# Shaping a minibinder against a bacterial UspA domain-containing protein

The target is a bacterial UspA domain-containing protein.

Target sequence: MFKKILIATDGSENSLRAAEVGRDIAACMNAEVTLVYAAYVPAMYSADLGSEIREALREEGRRILGATARLFDGSGLEPRRELLFDEKAEDGILRLLKERDYDLVILGSRGLDAQKRKALGSTSMRVIESAVCPVLIVH

Starting binder: DKDKEKELDLEFFAKVDEDKFYDALADVIPLAIALFNKRTGKDKDDGIVVVNVHVYFKDKDGKEIKKELQLLIKDGKAVIIIQ

Modelled complex:
């Protein structure tokens, strides 16, 4: 039985569909939800114009998490929001899964075309390979 | 919220110990049913939930085994298709 669910989002249509699925599951199961977004800045950019660019990326991340959280309005759930910075999405997701005892992680897929609905992006594949809990992919 | 998104297509991945394949099914079937019930409401004639289930475990020799099946939830019924 799933009681603590991590949902990855990047604001894309696919990730928002994944969040809607996660909302419906969590509402039915009375589960806690955390939404996670990773704002990754390659190291080559962080040393110079990073402070203004980094803050802009943080604000965009907060905006994406806020928009995703609004999908939960009226559901009776109040998702937690995690903004990860300076790390790849899969690394941060896997770390959270180990550190906070999530029992399900939900991600969207990244289909390459409409005819290959089962194509998975690199983030999804790496999470599937290493997650310590079940992984649900929403196409 | 009208008649869009008639099919929900999901992949479920789980790693289990020994021969716990049916325990993984016990986890995913309620999830699929919950999603079906949420999508059908009172007008329940055109919601479909498809879950492709991937379960991994190690056999007695330590070799990794993968089992796959498909859960199809339609018309208020769950059908399991084993590959």
């Amino acid at each position: 039985m799933f009681k603590k669910i991590l949902i990855a989002t990047d604001g894309s249509e696919n990730s928002l569909r994944a969040a809607e699925v996660g909302r419906d599951i969590a509402a039915c199961m009375n589960a806690e939800v955390t939404l996670v977004y990773a704002a990754y800045v390659p190291a080559m950019y962080s040393a110079d114009l990073g402070s203004e660019i980094r803050e802009a990326l943080r604000e965009e991340g907060r905006r994406i998490l806020g928009a995703t959280a609004r999908l939960f309005d009226g559901s009776g759930l109040e998702p937690r929001r995690e903004l990860l910075f300076d790390e790849k999405a899969e690394d941060g997701i896997l770390r959270l899964l180990k550190e906070r005892d999530y029992d399900l992680v939900i991600l969207g897929s990244r289909g390459l075309d409409a005819q290959k609905r089962k194509a998975l992006g690199s983030t999804s594949m790496r999470v599937i390979e290493s997650a310590v809990c079940p992984v649900l992919i929403v196409h | 919220d009208k008649d869009k998104e008639k099919e929900l297509d999901l992949e479920f991945f789980a790693k289990v110990d020994e021969d716990k394949f049916y325990d993984a099914l016990a986890d995913v079937i309620p999830l699929a049913i919950a999603l079906f019930n949420k999508r059908t409401g009172k007008d329940k004639d055109d919601g479909i939930v498809v879950v492709n289930v991937h379960v991994y475990f190690k056999d007695k020799d330590g070799k990794e085994i993968k089992k796959e099946l498909q859960l199809l939830i339609k018309d208020g019924k769950a059908v399991i298709i084993i590959q």

Every structure and every statement about binding here comes from prediction rather than measurement.

## Candidate 1

The starting binder, our first working design, receives D9->Q/E11->S/A34->V/L35->D. On its first strand, D9 and E11 pair with the backbone of target H139 and I137. On its second helix, A34 touches target C28, and L35 touches target V21 and I25.

In the prediction, this variant looks like a worse binder than the working design. The strand pairing survives, but V34 and D35 make no steady contact. Charged aspartate probably suits leucine's nonpolar patch poorly.

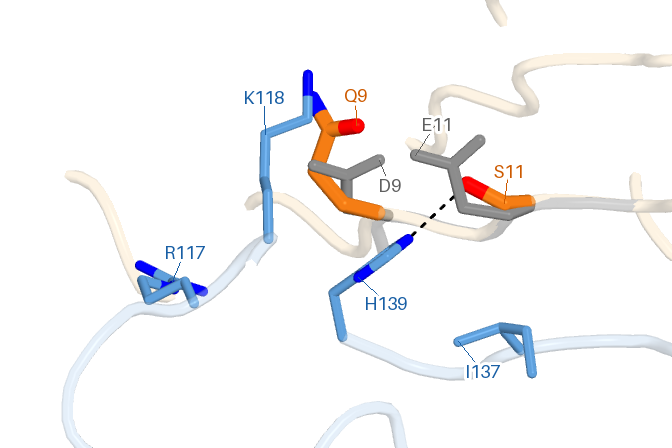
E11->S/D9->Q near target I137 and H139, with old side chains gray, new ones orange and target residues blue. Each close-up shows one of several predicted models, with close polar atoms joined by dashes; the text follows the consensus of the predictions, so the two can differ.

## Candidate 2

In F12->I/L31->M/L35->Y/N52->E, binder F12 starts against target F2, P134 and L136, L31 against F2, I25 and L136, and L35 against V21 and I25. Binder N52 has no steady partner.

By the model's reckoning, binding is far weaker. M31 keeps its partners, but I12 retains only target P134 and Y35 only V21, suggesting that shape matters alongside hydrophobicity.

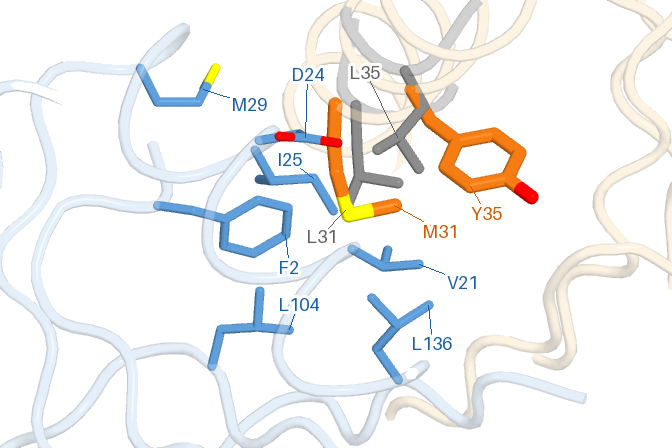
L31->M/L35->Y beside target F2, V21, I25 and L136.

## Candidate 3

D9->A/L10->R/A14->L/K38->E changes binder residues touching target H139, L136 and V138, P134, and D24, respectively.

The prediction: a much worse binder. No reliable pose emerges, so contacts cannot explain this, though arginine seems ill suited to L10's nonpolar site.

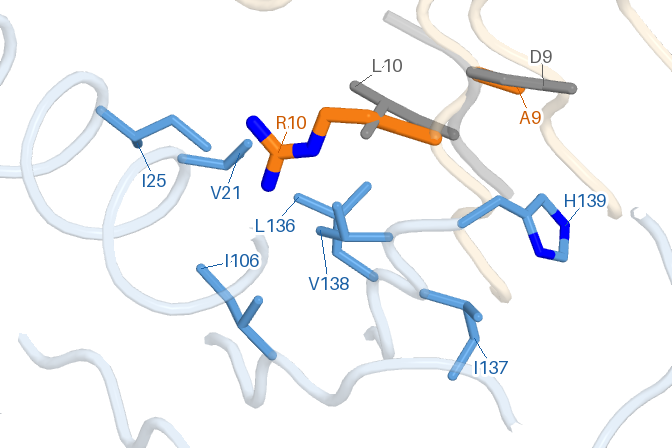
D9->A/L10->R, laid onto the working design's pose, near target L136 and V138.

## Candidate 4

D9->E/E11->N/A14->Q/N52->H alters three binder strand residues lying along target H139, I137 and P134, plus the noncontacting N52.

The model reports severely impaired binding. E9 gains a salt bridge to target K118, while N11 keeps its hydrogen bonds but stops packing against target I137 and H139. That lost packing may contribute.

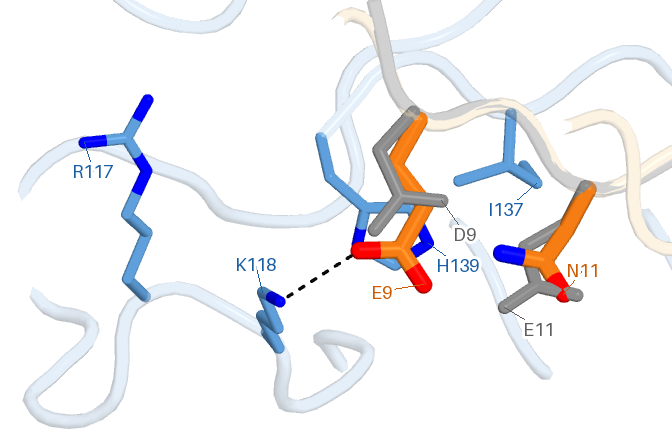
E11->N/D9->E near target K118, I137 and H139.

## Candidate 5

Next comes D9->E/D27->Q/L31->I/A34->I. Binder D9 pairs with target H139. On the helix, D27 meets target F2, L31 meets F2, I25 and L136, and A34 meets C28.

This variant looks like a better binder in the model and becomes the working design. E9 forms a salt bridge with target K118, Q27 keeps F2, I31 gives up L136, and I34 spans C28 and M29. Wider nonpolar coverage by I34 plausibly helps, but no substitution is tested alone.

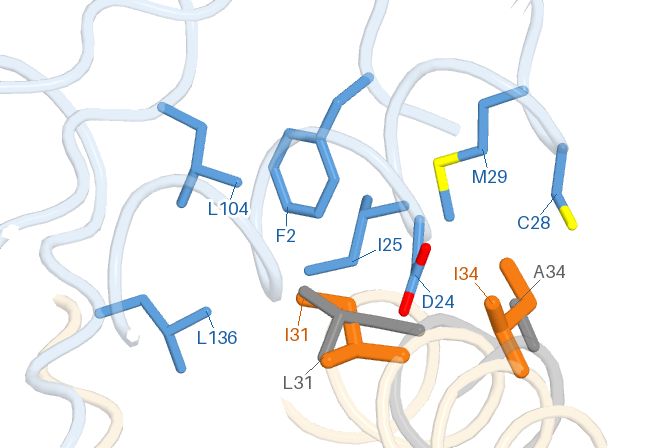
L31->I/A34->I beside target F2, I25, C28 and M29.

## Candidate 6

In K2->P/L10->A/G47->P/E64->P, only binder L10 has steady partners, target L136 and V138.

The model rates this a far weaker binder than the working design. A10 merely grazes the target strand, and binder E9 loses its salt bridge. Alanine is probably too short, and the prolines may also strain the fold.

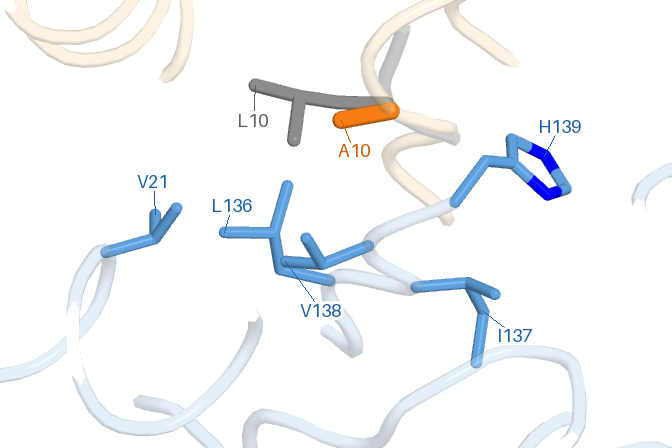
L10->A facing target L136 and V138.

## Candidate 7

F13->Y/I34->M/L35->K replaces binder strand residue F13, which rests on target I128 and I137, and the helix residues covering target C28, M29, V21 and I25.

The computed result: a much worse binder. Y13 keeps its contacts, M34 loses target M29, and K35 trades its packing for a salt bridge with target D24. The charge pair apparently cannot replace nonpolar contact.

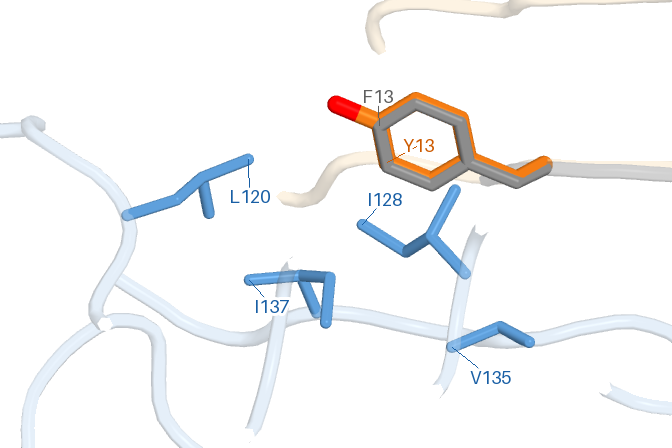
F13->Y beside target I128 and I137.

## Candidate 8

F12->I/I34->E/L35->A changes the same helix pair, along with the binder phenylalanine that touches target F2, P134 and L136.

Predicted binding is greatly impaired. The pose shifts: I12 retains only target L136, E34 has no steady partner, and A35 meets target D24. Trimming or charging three hydrophobic residues together likely unseats the binder.

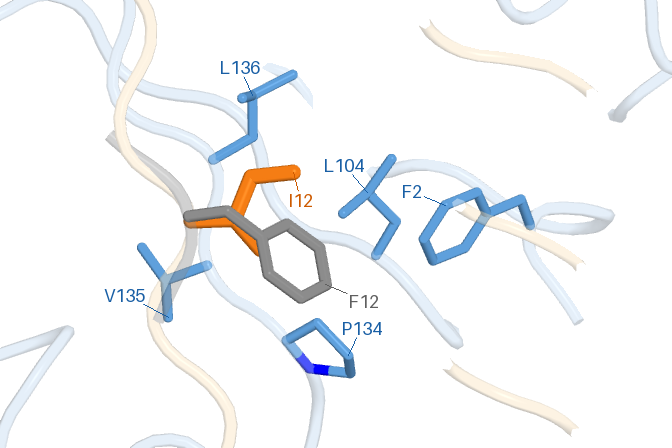
F12->I among target F2, P134 and L136.

## Candidate 9

E9->L/E11->Y/F12->G/K15->E runs along the binder strand. E9 and E11 engage target K118, I137 and H139, F12 fills its nonpolar site, and K15 hydrogen-bonds to the backbone of target E129.

As modelled, the variant looks like a far worse binder. There is no dependable pose to interpret, but glycine removes an aromatic ring and may loosen the strand.

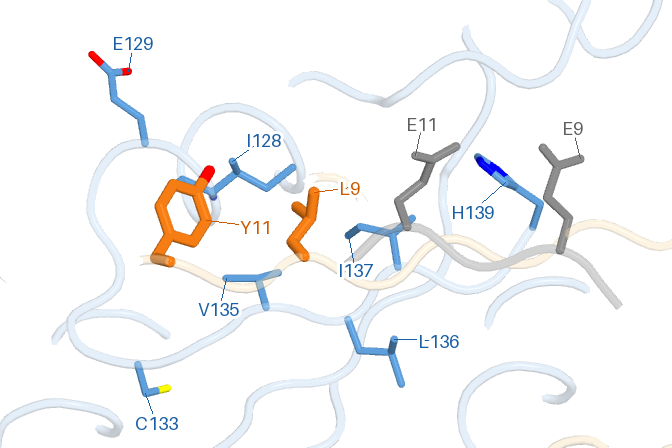
E11->Y/E9->L, overlaid on the working design's pose, near target I137 and H139.

## Candidate 10

E9->R/L10->A/F13->N/K15->R involves the binder's salt bridge to target K118, its packing against L136, V138, I128 and I137, and its hydrogen bond to E129.

By the model's reckoning, this is a weaker binder. R15 preserves the hydrogen bond, but R9 lacks the salt bridge, A10 scarcely reaches the target, and N13 loses target I137. Thinner strand packing is a likely cause.

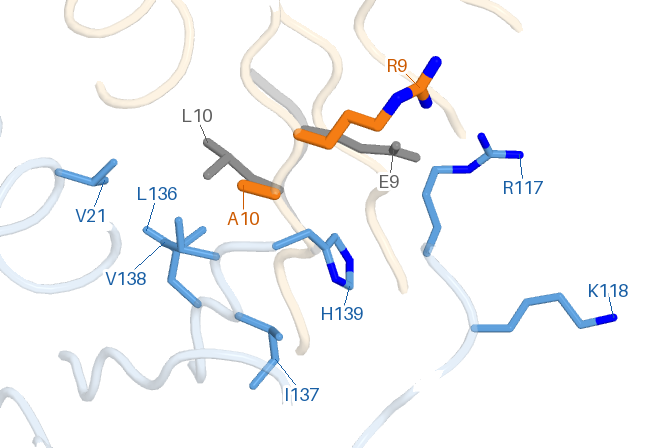
E9->R/L10->A near target K118, L136, V138 and H139.

## Candidate 11

In E11->M/F13->V/Q27->F/I31->A, the binder's strand pair initially touches target I128, I137 and H139, and its helix pair touches target F2 and I25.

The model indicates sharply impaired binding. F27 adds target M1, but M11 loses H139, V13 loses I137 and A31 loses F2. The smaller side chains at 13 and 31 probably leave gaps.

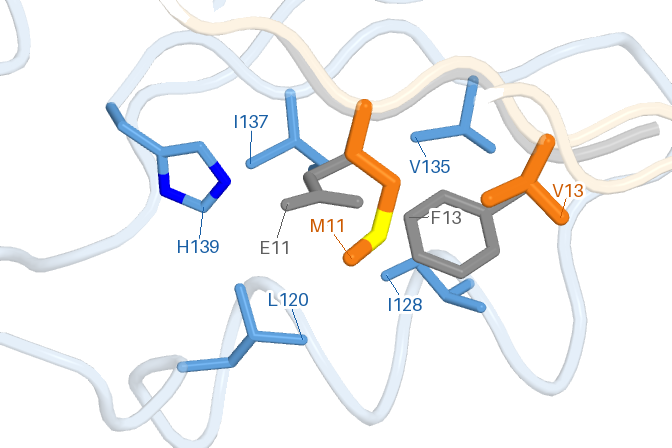
E11->M/F13->V near target I128, I137 and H139.

## Candidate 12

K15->P/K38->A/H54->F/V79->T affects binder K15, bonded to target E129, K38, resting against target D24, and two positions without steady contacts.

The forecast: a much worse binder. A38 still meets D24, whereas P15 exchanges the hydrogen bond for contact with target C133, and binder A14 leaves target P134. Proline may distort this end of the strand.

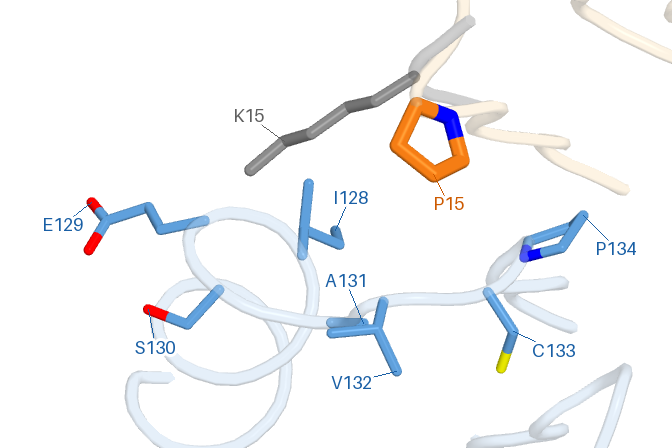
K15->P near target E129, C133 and P134.

## Candidate 13

K15->E/Q27->W/K38->Y replaces the binder's partners for target E129, F2 and D24, respectively.

The variant looks like a far worse binder in the prediction. Its placement is too uncertain to show why, although E15 might repel target E129.

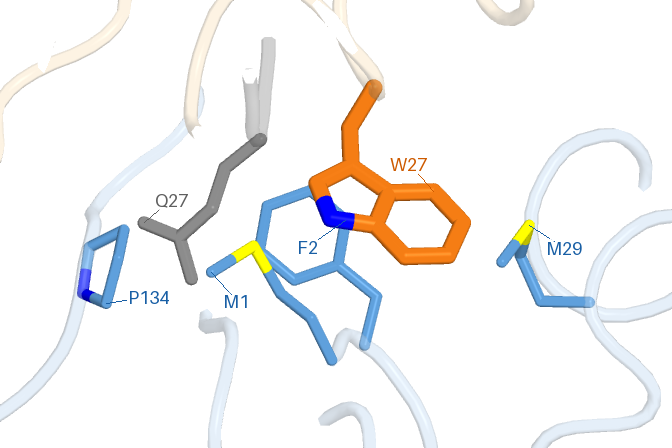
Q27->W beside target M1, F2 and M29.

## Candidate 14

In F36->Y/K38->A/G47->P, binder K38 touches target D24, while helix residue F36 and loop residue G47 have no steady target contact.

The model judges this a stronger binder, and it becomes the working design. A38 still touches D24, and Y36 and P47 remain without partners. Binder K42 approaches the like-charged target R23, and binder L10 loses target V138, so contacts do not explain the gain. K38->A and G47->P each appear earlier in much poorer candidates, showing how little a combined result says about one substitution.

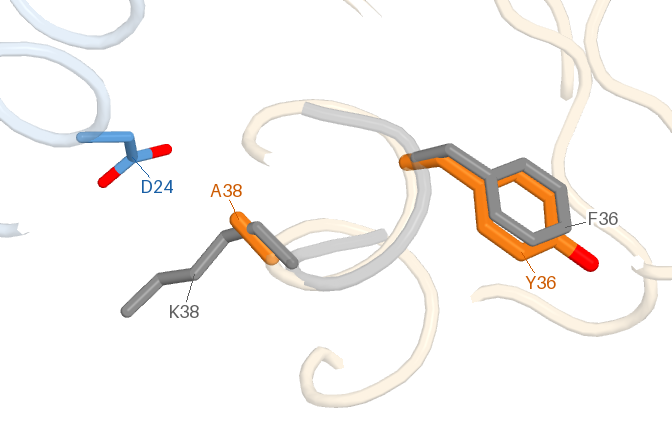
K38->A/F36->Y with target D24.

## Candidate 15

L10->P/E11->R/A26->V/I31->K changes binder strand residues touching target L136, I137 and H139, the noncontacting A26, and I31, which lies against target F2 and I25.

The expected outcome: a much worse binder. No trustworthy pose is found. Proline could disrupt the strand, and lysine would bring charge to a nonpolar site.

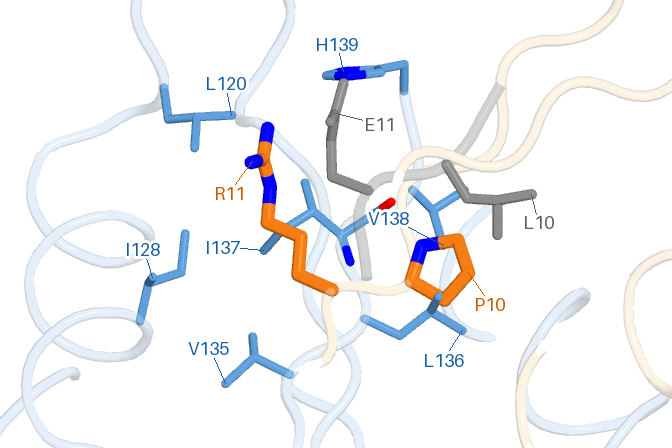
E11->R/L10->P, placed on the working design's pose, near target L136, I137 and H139.

## Candidate 16

In L8->V/E11->Q/F13->I/A14->S, binder L8 initially touches target V21, E11 touches I137 and H139, F13 touches I128 and I137, and A14 touches P134.

Computed binding is impaired. Q11 and S14 preserve their contacts, but V8 only brushes target V21 and I13 loses I137. Shorter reach at 8 and 13 is a plausible explanation.

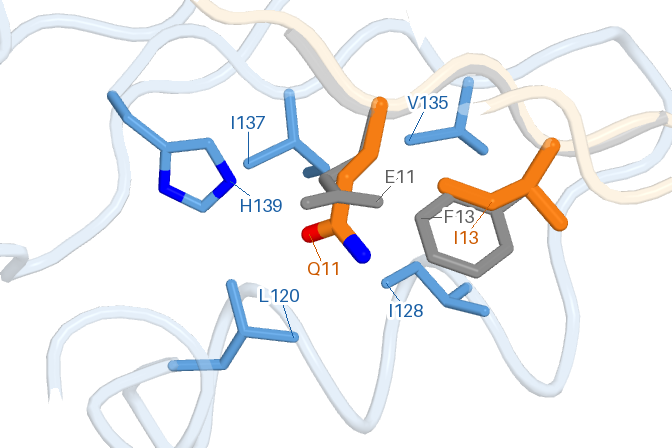
E11->Q/F13->I near target I128, I137 and H139.

## Candidate 17

L10->A/P30->A/I73->V involves binder L10, lying against target L136, P30, grazing target M29, and I73, with no steady partner.

By the model's estimate, this is a weaker binder. A10 barely reaches the target strand, and A30 and V73 make no steady contact. All three candidates containing A10 fare worse, suggesting that this position needs bulk.

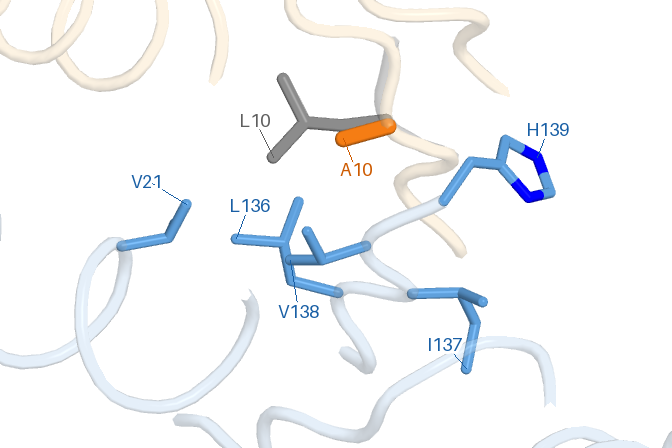
L10->A opposite target L136 and V138.

## Candidate 18

In L10->V/F12->L/K42->Y, binder L10 and F12 share target L136, and F12 also meets F2 and P134. Binder loop residue K42 forms a salt bridge with target D24, close to R23.

The prediction: a worse binder. V10 adds target V138, but L12 keeps only L136 and Y42 loses the salt bridge. Either loss could be responsible.

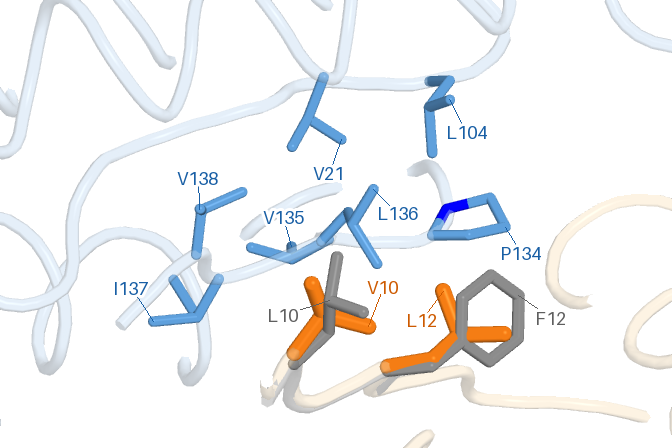
F12->L/L10->V near target P134, L136 and V138.

## What the target wants from a binder

The best design overall is candidate 14, which carries D9->E/D27->Q/L31->I/A34->I from candidate 5 together with F36->Y/K38->A/G47->P. It is predicted to bind better than the start, with a confidently modelled interface.

Final binder: DKDKEKELELEFFAKVDEDKFYDALAQVIPIAIILYNARTGKDKDDPIVVVNVHVYFKDKDGKEIKKELQLLIKDGKAVIIIQ

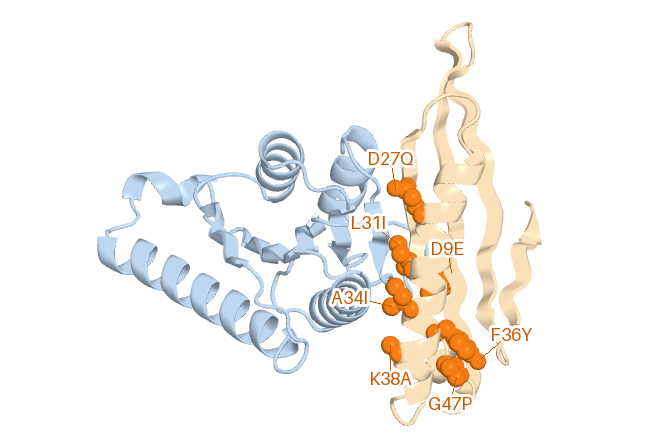
The final complex, with the target pale blue, the binder pale orange and side chains that differ from the start as orange spheres.

The predictions favor a binder strand whose positions 9, 11 and 13 pair with the backbone of target H139, I137 and V135. Pairing persists in many poorer candidates, so side chains appear to matter too: leucines at 8 and 10 for target V21 and L136, phenylalanine at 12 for F2, P134 and L136, and phenylalanine at 13 for I128 and I137. Binder E11 and K15 add hydrogen bonds to target H139 and E129.

On the helix, they favor aliphatic I31, I34 and L35 over target F2, V21, I25, C28 and M29. Alanine suffices at binder position 38, while K42 pairs with target D24.

Because substitutions always come in groups, these preferences remain inferences. The predictions argue against shrinking the hydrophobic anchors, placing charge at binder positions 10, 31, 34 or 35, and putting proline or glycine in the pairing strand.